The target is tRNA_anti-like, from Flavobacteriaceae.

Target sequence: MAPMALAIGSFLLWNNYYPRQINILEAEPELYLDAETLIAHVKNENEHFLEAEKIVEIEGVIKEINSLNNRITIFLEGGAEESACVICDMQADQTDDLKDYRPKDTIRLKGVFKGFLKDAIFLNCVISQR

Starting binder: GILEMLQLVFKRLQELVDAKGSETQQEDDIKGILNAAILHYKKEPESYSDADKQALRDKIQETIDYLKQNGVDVSAELAALQ

All structures here are computed, and the effect of each sequence change is inferred from those predictions rather than measured.

What happens when the binder takes R12->N and A36->L? The mutant ranks about level with the starting design, which remains the reference, the best so far. R12 only grazes the target, and asparagine makes no lasting contact. On helix 2, L36 keeps alanine's contact with target I87 and also reaches I121. However, the pose shifts and binder H40 loses its hydrogen bond to target D119, so gains and losses may cancel.

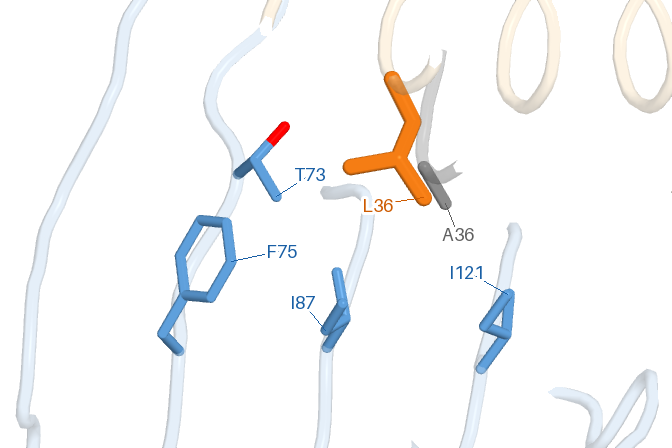
A36->L beside target T73, F75, I87 and I121, with the old side chain gray, the new one orange and target residues blue. Here and below, any dashes link polar atoms that lie close in one sampled model; a bond that most other predictions lack is treated as absent in the text.

How about A36->N with L39->Q? Predicted affinity is lower. In the reference, A36 rests on target I87, and L39 lies against target N66, T73 and F75. Polar amides may be costly to bury on this partly hydrophobic strand surface, but the mutant's placement is too uncertain to confirm that.

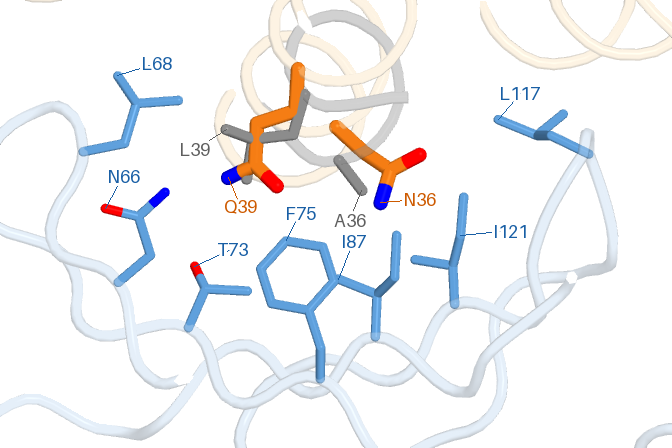
L39->Q and A36->N near target L68, T73, F75, I87 and I121.

What do R12->K and L16->Y do on helix 1? The ranking hardly moves, and the reference stays. R12 just brushes target A52 and E53, while L16 has no consistent partner, so there may be little to lose. No reliable pose emerges for the mutant.

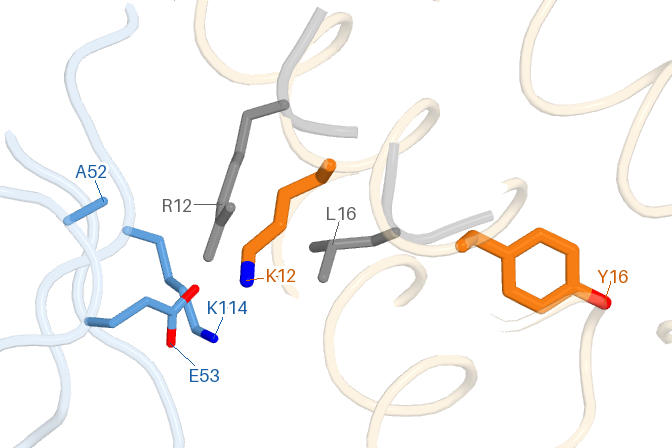
R12->K and L16->Y, overlaid on the reference pose, with target A52, E53 and K114.

How does L39->I fare alongside A76->E? Predicted affinity is essentially unchanged, and neither is kept. Isoleucine preserves the hydrophobic character of the side chain facing target T73 and F75, while glutamate adds charge where helix 4 meets target N69. With the pose uncertain, their new contacts are unknown.

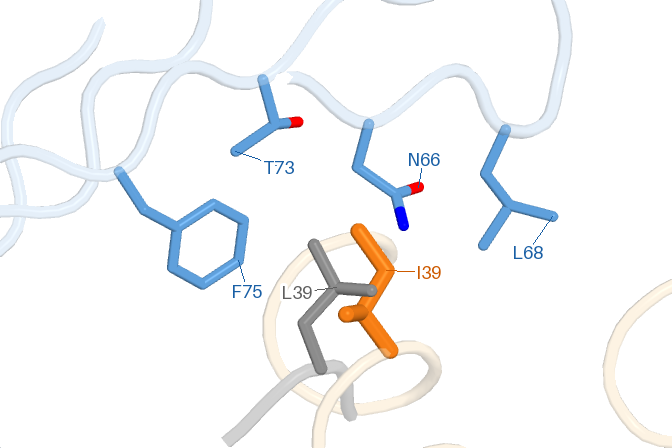
L39->I beside target N66, L68, T73 and F75.

What comes of I2->L and I33->H? This mutant ranks far better and becomes the reference. I2 lay against target K118, whereas L2 has no regular contact. On helix 2, I33 touched target K114 and L123, and H33 instead meets I121. The binder shifts, bringing its F10 to target N69 and its H40 to target F75. The new seating may explain the gain, but neither substitution can be credited alone.

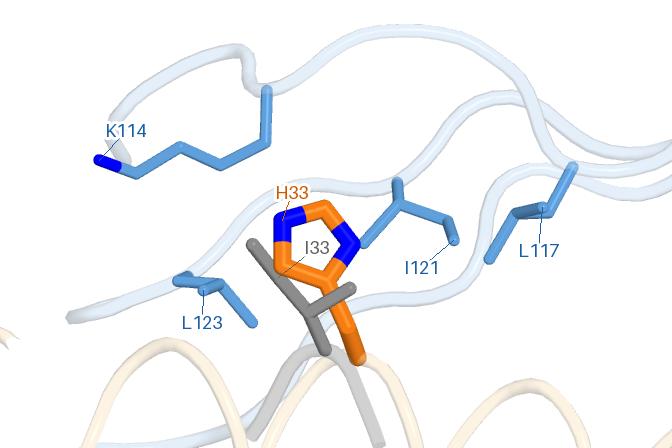
I33->H among target K114, L117, I121 and L123.

And E23->K together with L56->Q? Predicted affinity is far lower. E23, in a loop, sits at the fringe of target R71, where lysine would bring a like charge. L56, on helix 3, packs against target L117, a hydrophobic pairing that glutamine would probably weaken. Either could matter, and the mutant has no dependable pose.

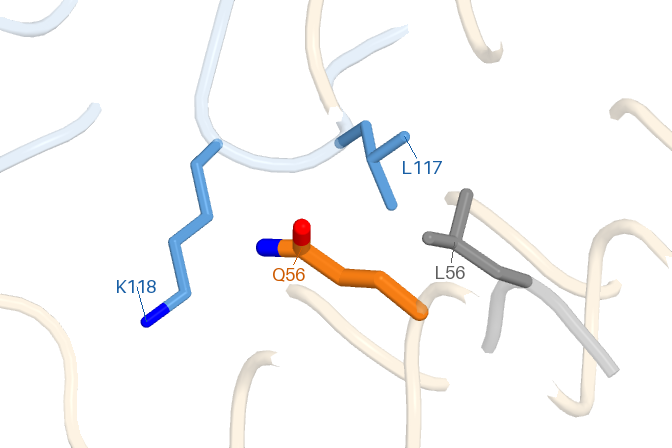
L56->Q near target L117 and K118.

What follows from I38->M and L39->G? The pair ranks better and is carried forward. Like isoleucine, M38 only skims target L68, though it also nears N69. Glycine gives up most of leucine's packing on target N66, L68, T73 and F75. Meanwhile, binder N35 gains a hydrogen bond to the backbone of target L68, and binder D52 settles against target K118. These gains elsewhere may outweigh the lost packing.

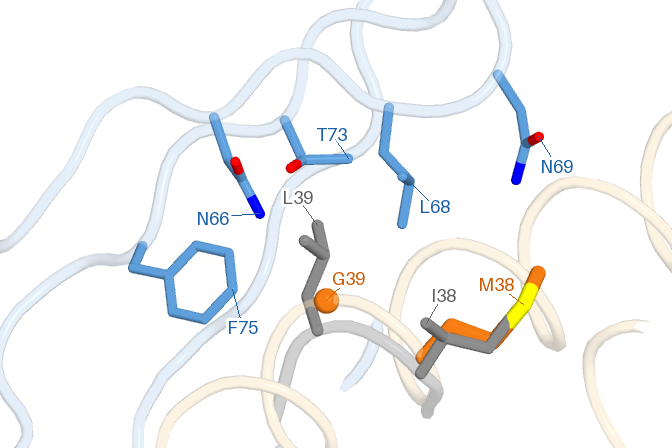
L39->G and I38->M with target N66, L68, N69, T73 and F75.

Where do F10->Y and D52->S leave the design? It ranks worse. Tyrosine meets target N69 just as phenylalanine does. On helix 3, S52 still touches target K118 but cannot form aspartate's salt bridge, and binder S47 loses its backbone hydrogen bond to that lysine. The weakened hold on K118 is the likelier cause.

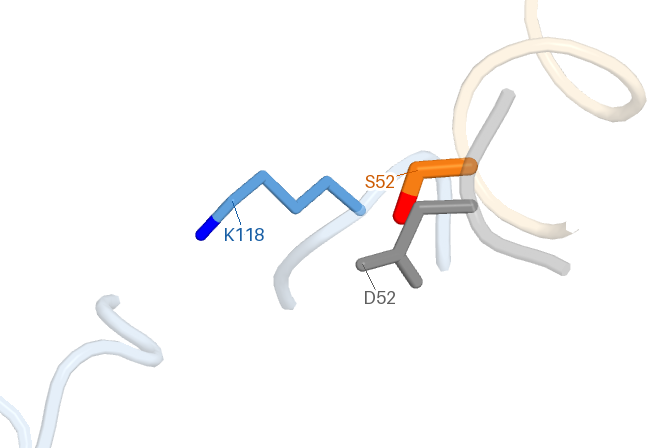
D52->S next to target K118.

What is the effect of D29->R and S47->A? Predicted affinity is much lower, and the binder adopts a different pose. D29, on helix 2, formed a salt bridge with target K114, packed on L123 and hydrogen-bonded to N124. R29 instead pairs with target E64 and D119, close to the positive K63. In the loop, A47 loses serine's link to target K118. Reversing the charge that faces K114 plausibly drives the move.

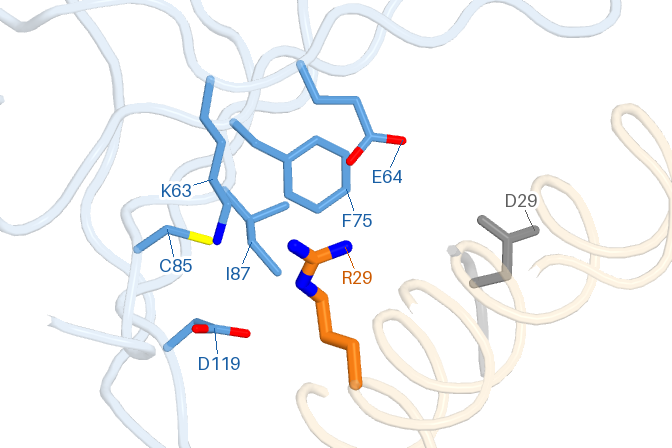
D29->R, with the old binder overlaid on the new pose, near target K63, E64, F75 and D119.

How does the binder respond to A36->S and E44->L? It ranks far worse. Serine puts a hydroxyl where alanine meets the hydrophobic target I87, and leucine removes the charge behind the loop's salt bridge to target K63. Both are possible costs, though the mutant cannot be placed with confidence.

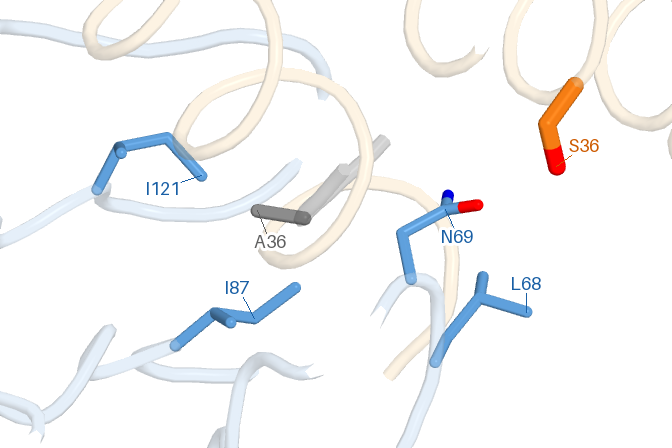
A36->S, overlaid on the reference pose, with target L68, N69, I87 and I121.

What about Q25->W with D52->E? Predicted affinity falls steeply. Q25, on helix 2, rests against target I22, where tryptophan may be too bulky. Glutamate keeps D52's charge, but its extra length could upset the salt bridge to target K118. No trustworthy pose is available to settle the matter.

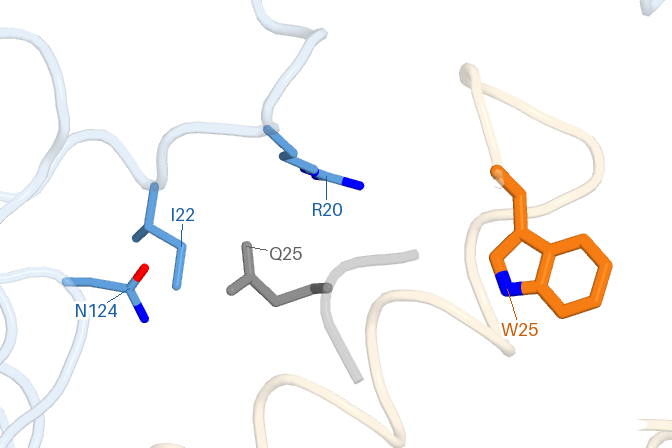
Q25->W, overlaid on the reference pose, near target R20, I22 and N124.

What do G39->I and H40->R bring? Predicted affinity is higher, and the mutant becomes the reference. I39 restores the packing on target N66, L68, T73 and F75. H40 hydrogen-bonded to target D119; R40 forms a salt bridge with it, bonds to the backbone of S83 and lies against I87. Together these may outweigh arginine's closeness to the positive target K63 and K118, and the loss of binder E44's salt bridge to K63.

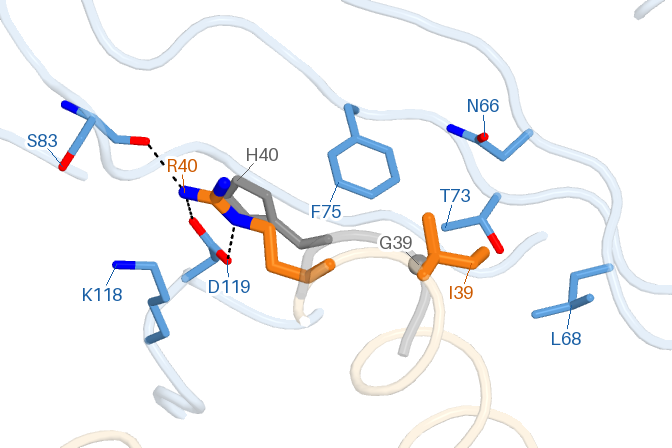
H40->R and G39->I with target L68, T73, F75, S83, K118 and D119.

How do L16->Y and Y48->F compare with the reference? They rank worse. Position 16 makes no lasting target contact with either side chain. In the loop, F48 packs on target K118 as tyrosine does, but binder S47 loses a hydrogen bond to K118 and binder R40 leaves target I87. Since L16->Y appeared earlier in a neutral mutant, the missing hydroxyl at 48 is the stronger suspect.

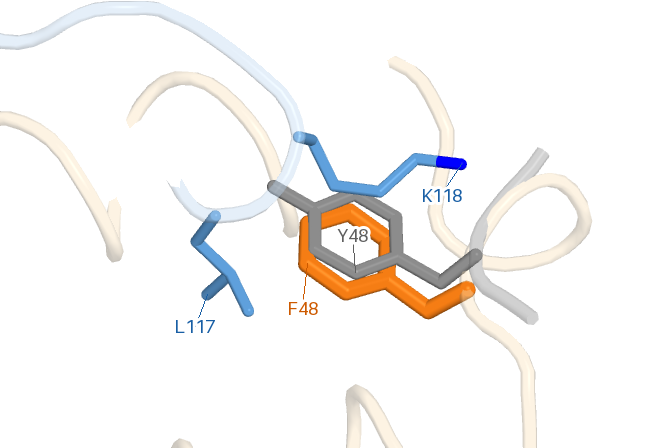
Y48->F beside target L117 and K118.

What happens with F10->Y and A36->L combined? The ranking is much the same, so the reference stands. Y10 retains the contact with target N69. L36 packs against target I87 and I121, which alanine now only brushes, but binder L56 loses target L117. One hydrophobic contact appears to be traded for another.

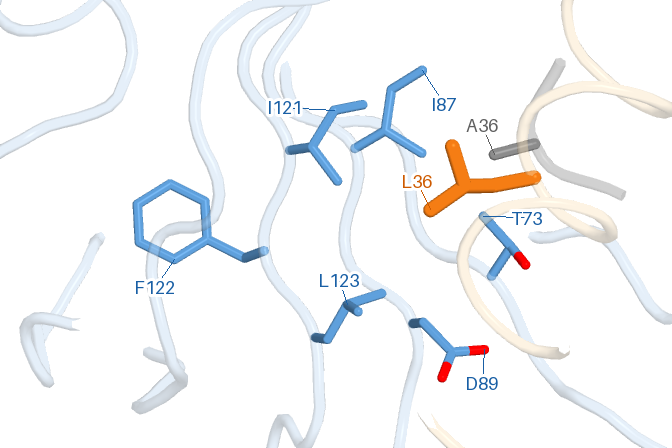
A36->L near target T73, I87, I121 and L123.

How do Q25->Y and D28->N play out on helix 2? The mutant ranks far worse, and its pose shifts. Y25 exchanges glutamine's hydrogen bond to target N124 for one to K114, and leans on R20. N28 still hydrogen-bonds to target R71 but loses aspartate's salt bridge there and its bond to Q21. Binder N35 also lets go of the target L68 backbone. The new hydrogen bonds seem a poor replacement for the charge pair, though tyrosine's bulk may contribute.

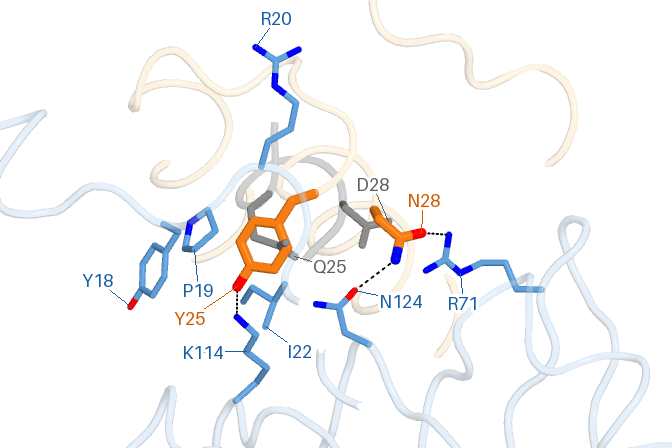
Q25->Y and D28->N with target R20, I22, R71, K114 and N124.

And I39->Q with L56->I? Predicted affinity is far lower, with no reliable pose. Glutamine places a polar amide where I39 packs against target L68 and F75, echoing the earlier decline with Q39. Isoleucine branches closer to the backbone than leucine and may fit target L117 less well, so the cause remains open.

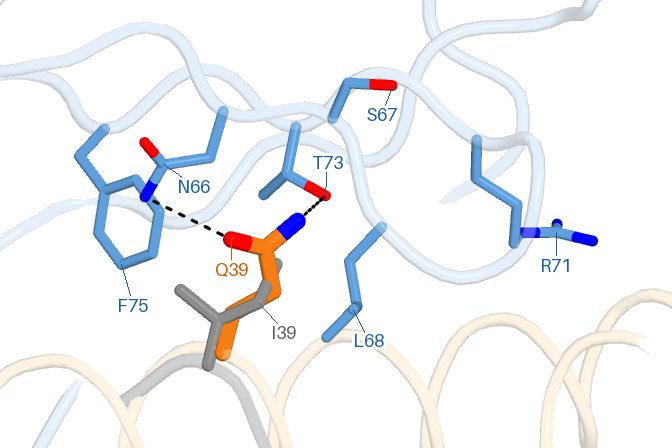
I39->Q among target N66, L68, T73 and F75.

The best design overall carries I2->L, I33->H, I38->M, L39->I and H40->R. It ranks far better than the start, and its interface is predicted with confidence.

Final binder: GLLEMLQLVFKRLQELVDAKGSETQQEDDIKGHLNAAMIRYKKEPESYSDADKQALRDKIQETIDYLKQNGVDVSAELAALQ

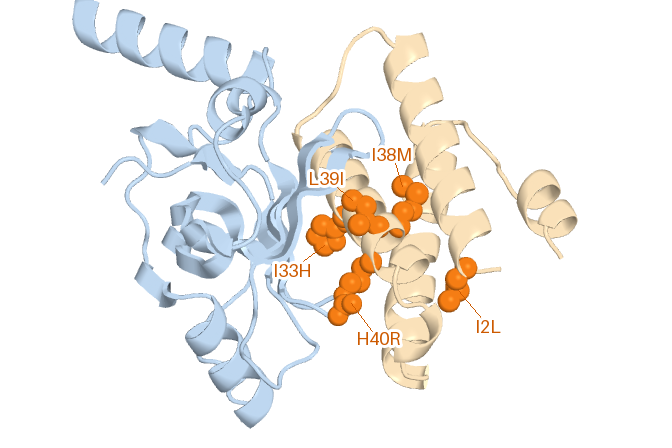
The final complex, with the target pale blue, the binder pale orange and side chains that differ from the start as orange spheres.

What, then, does this target want from a binder? The predictions favor helix 2 lying across the target's strands, with acidic D28 and D29 facing target R71 and K114, and Q25 and N35 hydrogen-bonding to target N124 and the L68 backbone. They favor H33, which ends up against target K114 and L123, isoleucine at 39 over target L68 and F75, and arginine at 40 reaching target D119. Glycine at 39 also features in an improved mutant, so bulk there is not essential. Position 36 accepts alanine or leucine. Beyond that helix, binder S47, Y48 and D52 surround target K118, and L56 covers target L117.

Because the substitutions come in pairs, individual effects remain inferences. Still, the predictions argue against removing or reversing the negative charges at 28, 29 and 52, lengthening D52, putting large aromatics at 25, introducing polar side chains at 36 or 39, and replacing S47, Y48 or L56.